# Shaping a nanobody against a Sporomusa HNH protein

The target is a Sporomusa protein containing an HNH endonuclease signature motif, and the sequence used may be just one domain of it. The binder is a 117-residue nanobody.

Target sequence: MMVTPIPKTPRVSDRKTFERCKSETCEVDGSPTYGIGPHHIITRGASGPDIPENLIQLCWTCHYVKIPAGKYSQDFLFGVVGRRLRKSGEECRKAVRRAMGYAVT

Starting nanobody: QVQLAESGGGLVQPGGSLRLSCSASGGDFELYHAGWYRQAPGKQRELVASIPYMPKQITNYADSVKGRFTISRDNVEKRVYLEMNNLKPEDTAVYYCNALGENGDYWGQGTQVTVSS

Predicted structure:
Amino acid sequence: MMVTPIPKTPRVSDRKTFERCKSETCEVDGSPTYGIGPHHIITRGASGPDIPENLIQLCWTCHYVKIPAGKYSQDFLFGVVGRRLRKSGEECRKAVRRAMGYAVT
Amino acid sequence: QVQLAESGGGLVQPGGSLRLSCSASGGDFELYHAGWYRQAPGKQRELVASIPYMPKQITNYADSVKGRFTISRDNVEKRVYLEMNNLKPEDTAVYYCNALGENGDYWGQGTQVTVSS
């Protein structure tokens, strides 16, 4: 998305929230996760926050193979998280943008 | 790309019933999670019910509709249904069919449900 630059807040880091978003099953395909941590939909390198709307628990294959291969759109990933949070994927994306300090409508 | 079309909305008295239907075309609908969301004026769109395509994942209902609404799907006919019983004025909203798949998050245009005496 092309946006006018707005000063960002420091990346929201929250270890307790990150740990609470861990799950024993992959939110995409139900496979066991074996204790790997959740994936940031907006990555840490892009200042993605540690909020539930940005954290999706994946199995090893989804996290380390399918994500790097571009298998899943951001819309899909936010939609999966949205179903857990009982909101739309777009509402999840808006929450993430607010946490990053962007204006949202 | 998947296209969705809702039907079955309308005006109904409190305590009444409606059955919403959503037809899917394009794409491999059977590989999509299906759901119904609703949006009342001035409120966020909220999940009403969802039914996963994966057998290990379970149907989910908003607390306000449990016991009154039932979601189901027919992968052969590529349809999703929402049976709504004992309707209440607070169920008044535009209801949207949703299909969530690896390539995107798809929505119908919505069907109005109005519960009024």
């Amino acid at each position: 998305m092309m946006v006018t630059p707005i000063p960002k807040t420091p990346r929201v880091s929250d270890r307790k929230t990150f740990e609470r978003c861990k799950s024993e099953t992959c939110e995409v395909d139900g496979s066991p996760t074996y204790g790997i941590g959740p994936h940031h939909i907006i990555t840490r390198g892009a200042s993605g926050p540690d909020i539930p709307e940005n954290l999706i628990q994946l199995c090893w294959t989804c996290h380390y193979v399918k994500i790097p291969a571009g298998k899943y759109s951001q819309d899909f990933l936010f939609g999966v998280v949205g179903r857990r949070l009982r909101k739309s994927g777009e509402e999840c994306r808006k929450a993430v943008r607010r946490a990053m300090g962007y204006a949202v409508t | 790309q998947v296209q969705l079309a809702e039907s079955g909305g309308g005006l109904v008295q409190p305590g009444g019933s409606l059955r919403l239907s959503c037809s899917a075309s394009g794409g491999d609908f059977e590989l999509y999670h299906a759901g119904w969301y609703r949006q009342a004026p001035g409120k966020q769109r909220e999940l009403v019910a969802s039914i996963p395509y994966m057998p290990k994942q379970i149907t989910n209902y908003a607390d306000s509709v449990k016991g009154r609404f039932t979601i189901s799907r027919d992968n052969v006919e590529k349809r999703v249904y929402l049976e709504m019983n004992n309707l209440k004025p607070e169920d008044t909203a535009v209801y949207y069919c949703n299909a969530l798949g690896e390539n995107g998050d798809y929505w119908g245009q919505g069907t109005q449900v109005t519960v009024s005496s």

The site combines helical target residues (D75, F76, G79, V80, R83, G89, E90) with loop residues (C26 to G30, K71 to S73, R86 to S88). Both chains are numbered sequentially, without an antibody numbering scheme.

All structures and shifts in binding here are computed predictions, and none has been checked by measurement. Each mutant is compared with the working design, the best one so far.

## 1. Y32H and D105E

What happens when the binder takes Y32H in CDR1 and D105E in CDR3?

Result: The mutant is predicted to bind far better and becomes the working design. D105 only grazes target D75 and G89, whereas E105 hydrogen-bonds to the backbone of G89 and E90, plausibly through its longer reach. Position 32 has no steady contact before or after.

Binder Y37 gains a hydrogen bond to target R83 and packing on K87, while binder A34 and Q44 lose their bonds to R83 and E91. Neither change can be credited alone.

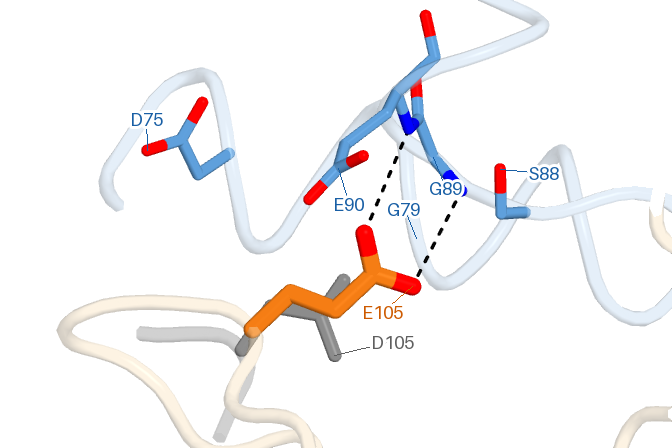
D105E near target D75, G79, S88, G89 and E90, with the old side chain gray, the new one orange and target residues blue. Dashes in these pictures mark polar contacts in a single prediction; the text goes by what most predictions agree on, which may be fewer bonds.

## 2. L100F

How does the binder's CDR3 respond to the aromatic ring of L100F?

Result: Predicted binding is far worse, so leucine stays. L100 packs against target F76, G79, V80 and R83, but with F100 no reliable complex emerges. The rigid ring may fit poorly on a helical surface that flexible leucine can follow.

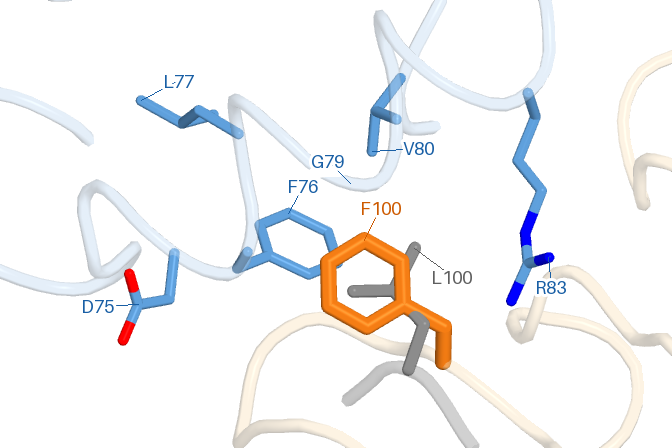
L100F beside target D75, F76, L77, G79, V80 and R83.

## 3. K56P

What follows from K56P in the binder's CDR2?

Result: This mutant is predicted to bind far worse and is dropped. K56 only brushes target D29, and P56 has no steady contact. Next door, binder Q57 loses a hydrogen bond to the backbone of target V28. Proline restricts the backbone and may distort the loop.

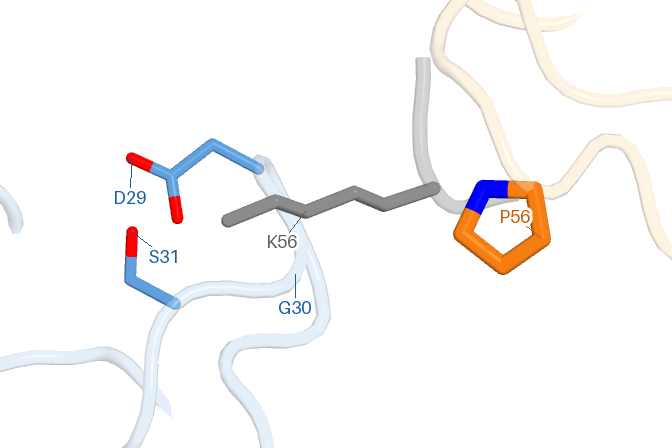
K56P near target D29, G30 and S31.

## 4. G35D and L100V

How does the binder fare with G35D in CDR1 and L100V in CDR3?

Result: It is predicted to bind far worse, and neither change is kept. G35 originally makes slight contact with target R83, and L100 covers the patch around F76. The mutant has no dependable placement. Valine may be too short for that patch, or aspartate may crowd R83 despite its complementary charge.

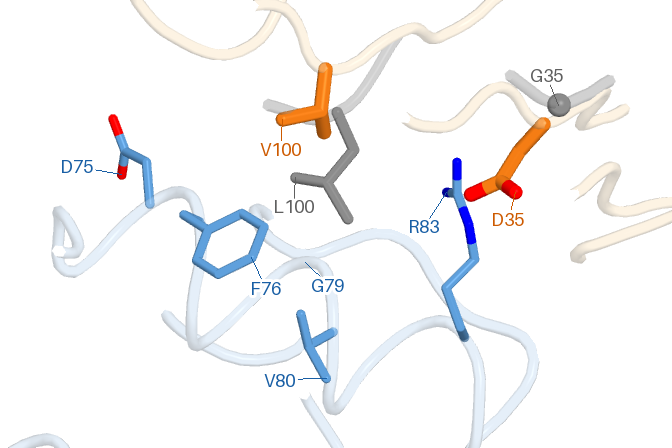
G35D and L100V laid onto the earlier design's pose, with target D75, F76, G79, V80 and R83.

## 5. S50T

What does the added methyl group of S50T do in the binder's CDR2?

Result: The prediction is far worse binding, so serine remains. S50 grazes target R83, while T50 packs on it. Binder H32 gains packing on target Y72 and F76, and binder H33 bonds to the E27 backbone.

However, binder Y37 loses its packing on target K87 and S88, and binder L47 its backbone bond with R86. The methyl may tilt the framework away from this loop.

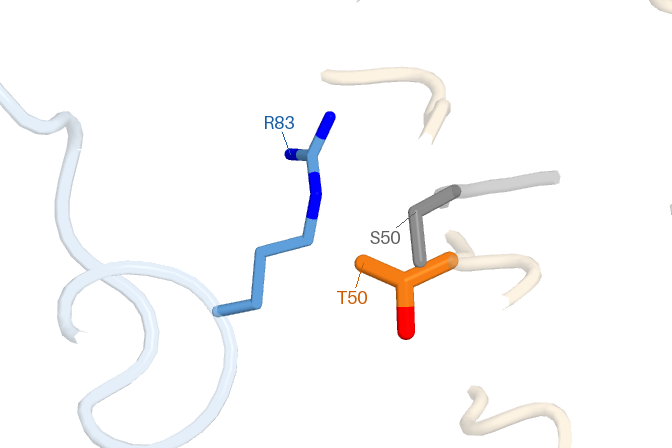
S50T next to target R83.

## 6. K56S

How does a small polar residue perform in the binder's CDR2, with K56S?

Result: The mutant is predicted to bind better and is the new working design. S56 gives up lysine's faint contact with target D29. Binder H32 now packs on target F76, while binder H33 packs on V80 and bonds to the E27 backbone. Binder L47 and Q57 lose their bonds to the R86 and V28 backbones.

Proline also loses the D29 and V28 contacts, so these cannot explain the opposite outcomes. Serine may let the loop settle in a way proline prevents.

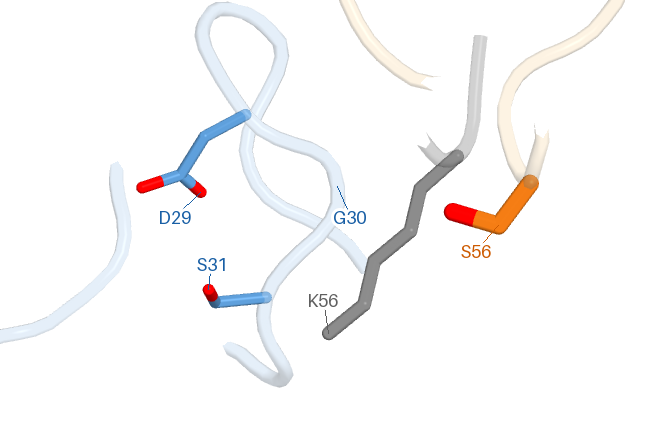
K56S near target D29, G30 and S31.

## 7. G35F and G104R

What if two binder glycines are replaced, through G35F in CDR1 and G104R in CDR3?

Result: Binding is predicted to be far worse, and both glycines stay. G35 lies at the edge of target R83, and the G104 backbone hydrogen-bonds to target S73. The mutant cannot be placed with confidence. Either new side chain could crowd the interface.

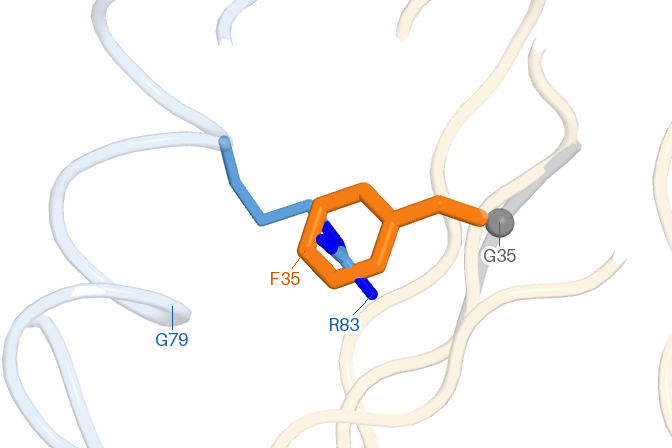
G35F laid onto the earlier design's pose, with target G79 and R83.

## 8. S50N and G104R

What comes of pairing the binder's S50N in CDR2 with G104R in CDR3?

Result: The pair is predicted to bind far worse and is set aside. N50 packs on and hydrogen-bonds to target R83, which S50 only grazes. R104 loses glycine's backbone bond to target S73 and merely brushes S73, D75 and F76.

Binder Y37 loses its bonds to R83 and the K87 backbone, and binder Q57 its bond to the E27 backbone. As with T50, closer contact with R83 accompanies a loosening at Y37, although R104 may share the responsibility.

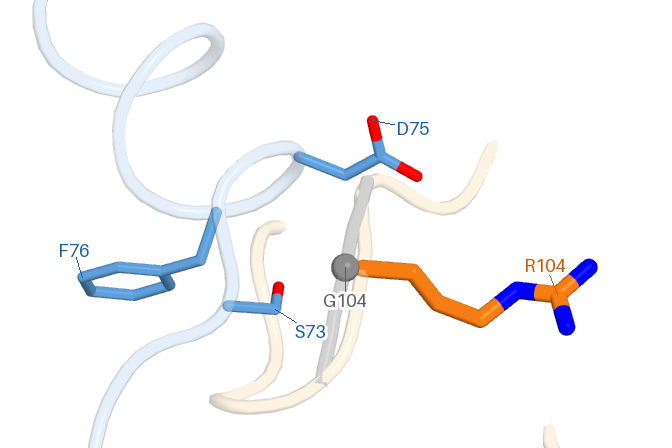
G104R beside target S73, D75 and F76.

## 9. Q57G and L100I

How do the binder changes Q57G in CDR2 and L100I in CDR3 perform together?

Result: They are predicted to make binding far worse, and both are discarded. Q57 hydrogen-bonds to the backbone of target E27 and packs on D29 and G30, while L100 rests on the F76 helix. The mutant yields no reliable complex. Glycine removes a side chain and isoleucine moves a branch, but their effects are not separated here.

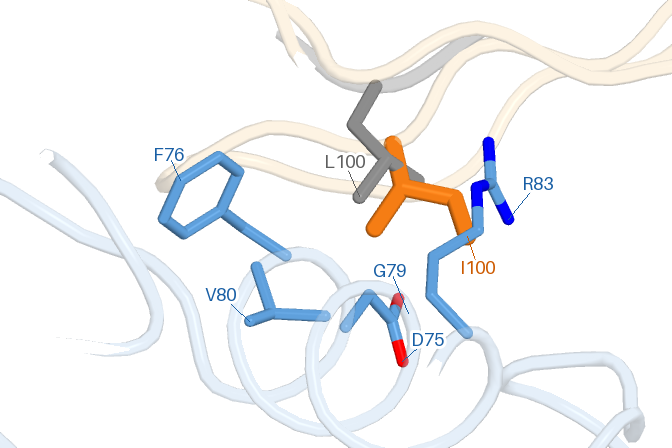
L100I laid onto the earlier design's pose, with target D75, F76, G79, V80 and R83.

## 10. N98H and L100Y

What is the effect of N98H and L100Y, both in the binder's CDR3?

Result: Far worse binding is predicted, so the working design stands. N98 hydrogen-bonds to target R83, and L100 packs alongside it. With both replaced, the binding position is uncertain. Tyrosine may fit as poorly as phenylalanine appears to, and histidine's own contribution is unknown.

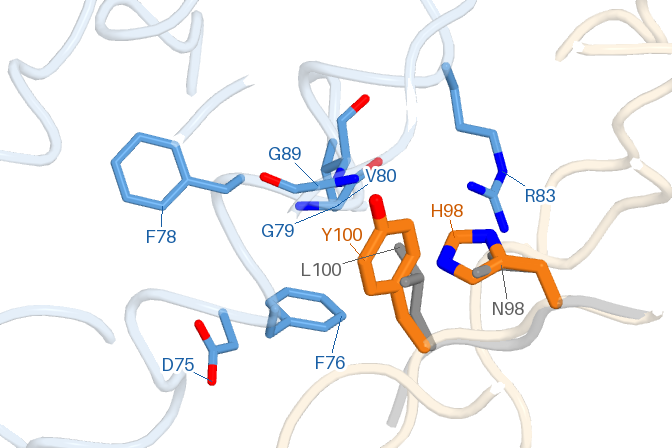
N98H and L100Y laid onto the earlier design's pose, with target D75, F76, F78, G79, V80, R83 and G89.

## 11. Q57G

What does the binder's CDR2 change Q57G do by itself?

Result: Alone, it is predicted to bind far worse, and glutamine is retained. Glycine has no side chain to bond to target E27 or pack on D29 and G30, and no dependable complex appears. This suggests that Q57 is an anchor. Its removal could account for mutant 9, leaving L100I unresolved.

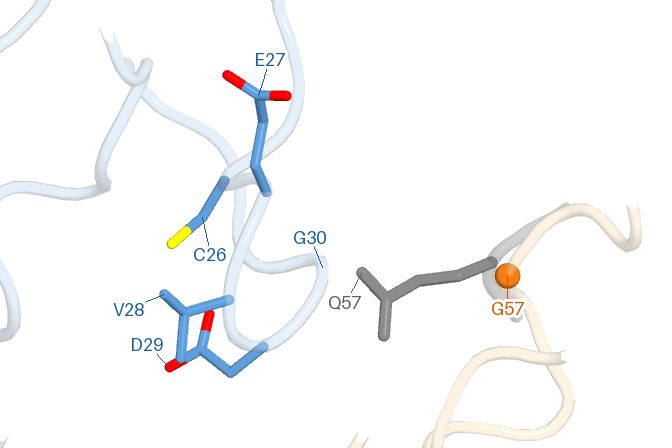
Q57G against target C26, E27, V28, D29 and G30.

## 12. G35H and E102N

Where do G35H in CDR1 and E102N in CDR3 leave the binder?

Result: The mutant is predicted to bind worse and is not carried forward. H35 packs on target R83, which glycine hardly reaches. N102 keeps the packing on target Y72 and one backbone bond with S73, but loses another, along with the salt bridge and packing at K71.

Binder Y37 and N98 lose their hydrogen bonds to R83, and L100 its packing there. New links from binder S50 to target R83, Y37 to the S88 backbone and R45 to E91 apparently do not compensate.

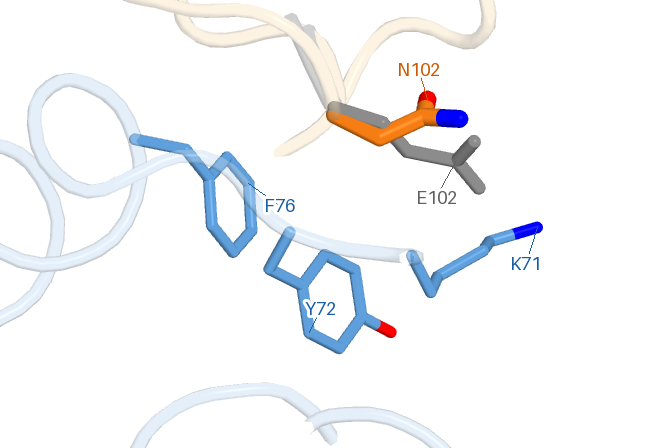
E102N near target K71, Y72 and F76.

## 13. A99S and E102V

How does the binder's CDR3 take to A99S and E102V?

Result: This combination is predicted to bind far worse and is dropped. S99 loses alanine's slight contact with target R83. V102 keeps the Y72 packing and S73 backbone bonds and adds packing on F76, but cannot form the K71 salt bridge.

Binder L47 gains contacts with target R83 and R86, while binder H32 loses F76 and H33 loses E27 and V80. The lost charge or the CDR1 shift could matter, and neither change is isolated.

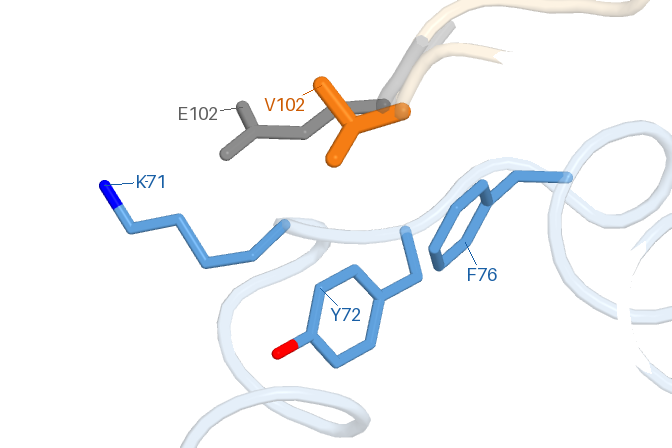
E102V near target K71, Y72 and F76.

## 14. G101T

What happens when G101T adds a side chain within the binder's CDR3?

Result: The mutant is predicted to bind better and takes over as the working design. Glycine and threonine both just brush target F76, and binder L100 loses its packing on R83, so the contacts do not explain the gain. Threonine might steady the loop by limiting its flexibility.

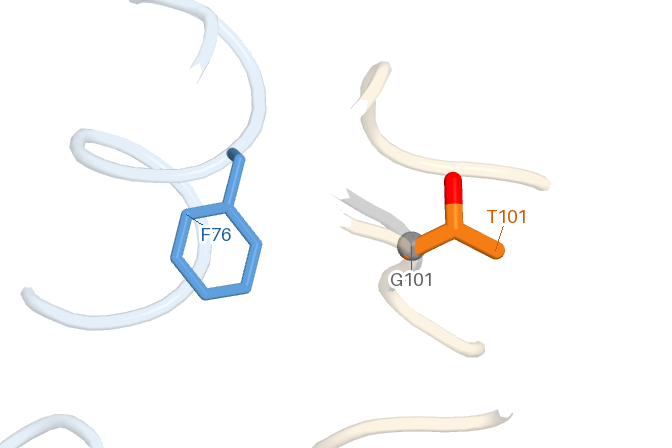
G101T beside target F76.

## 15. G35K

How does the positive charge of G35K affect the binder's CDR1?

Result: Predicted binding is far worse, and glycine stays. G35 grazes target R83, whereas the K35 mutant has no reliable placement. Lysine may both crowd and repel the arginine. More generally, any side chain here may disturb the contacts around R83, even one that finds room as H35 does.

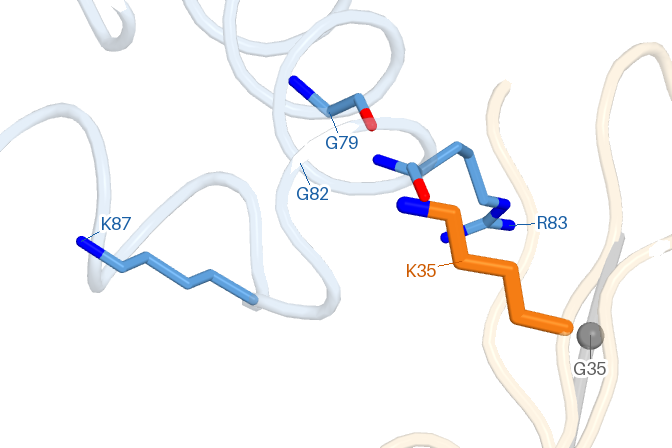
G35K laid onto the earlier design's pose, with target G79, G82, R83 and K87.

## 16. Q57K

What does Q57K do in the binder's CDR2, beside the acidic target residues E27 and D29?

Result: It is predicted to bind far worse, so Q57 remains. K57 makes no steady contact, forfeiting the E27 backbone bond and the packing on D29 and G30. Binder H33 loses its bonds to target E27 and R83, and binder M54 leaves D29.

Binder Y37 and L100 gain packing on S88 and R83, but binder K66 approaches the like charge of target R86. Together with Q57G, this suggests that glutamine's specific fit matters more than opposite charge.

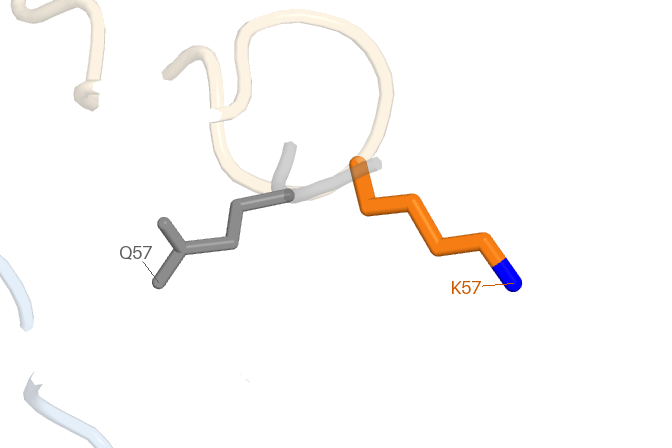
Q57K with the old binder laid onto the new pose, where no target residue is close enough to be drawn.

## What this target wants from a binder

The best design is mutant 14, carrying Y32H, K56S, G101T and D105E. It is predicted to bind far better than the start, with a confidently modelled interface.

Final nanobody: QVQLAESGGGLVQPGGSLRLSCSASGGDFELHHAGWYRQAPGKQRELVASIPYMPSQITNYADSVKGRFTISRDNVEKRVYLEMNNLKPEDTAVYYCNALTENGEYWGQGTQVTVSS

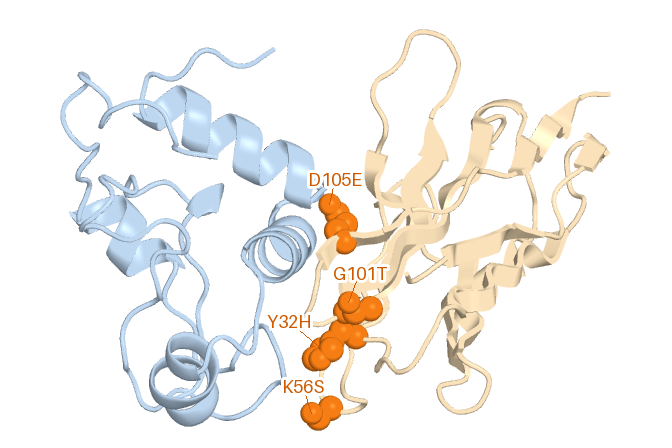
The final complex, with the target pale blue, the binder pale orange and side chains that differ from the start as orange spheres.

The predictions favor leucine at binder position 100, against target F76, G79 and V80, and glutamine at 57, against the E27 to G30 loop. Target R83 is held by hydrogen bonds from binder Y37, N98 and the H33 backbone. Binder residues 102 to 104 bond to target S73 through their backbones, and E105 reaches the backbone of G89 and E90. Binder H32 packs on F76, although it and E105 are only tested together.

The predictions also favor small residues near R83 (binder G35 and S50), serine at 56 and threonine at 101. They argue against aromatic rings at 100, proline at 56, glycine or lysine at 57, and lysine at 35. Replacements of binder N98, A99, E102 and G104 fare poorly too, but only in pairs, so that evidence is weaker. Above all, the modelled designs warn against adding a contact with R83 at the expense of those already around it.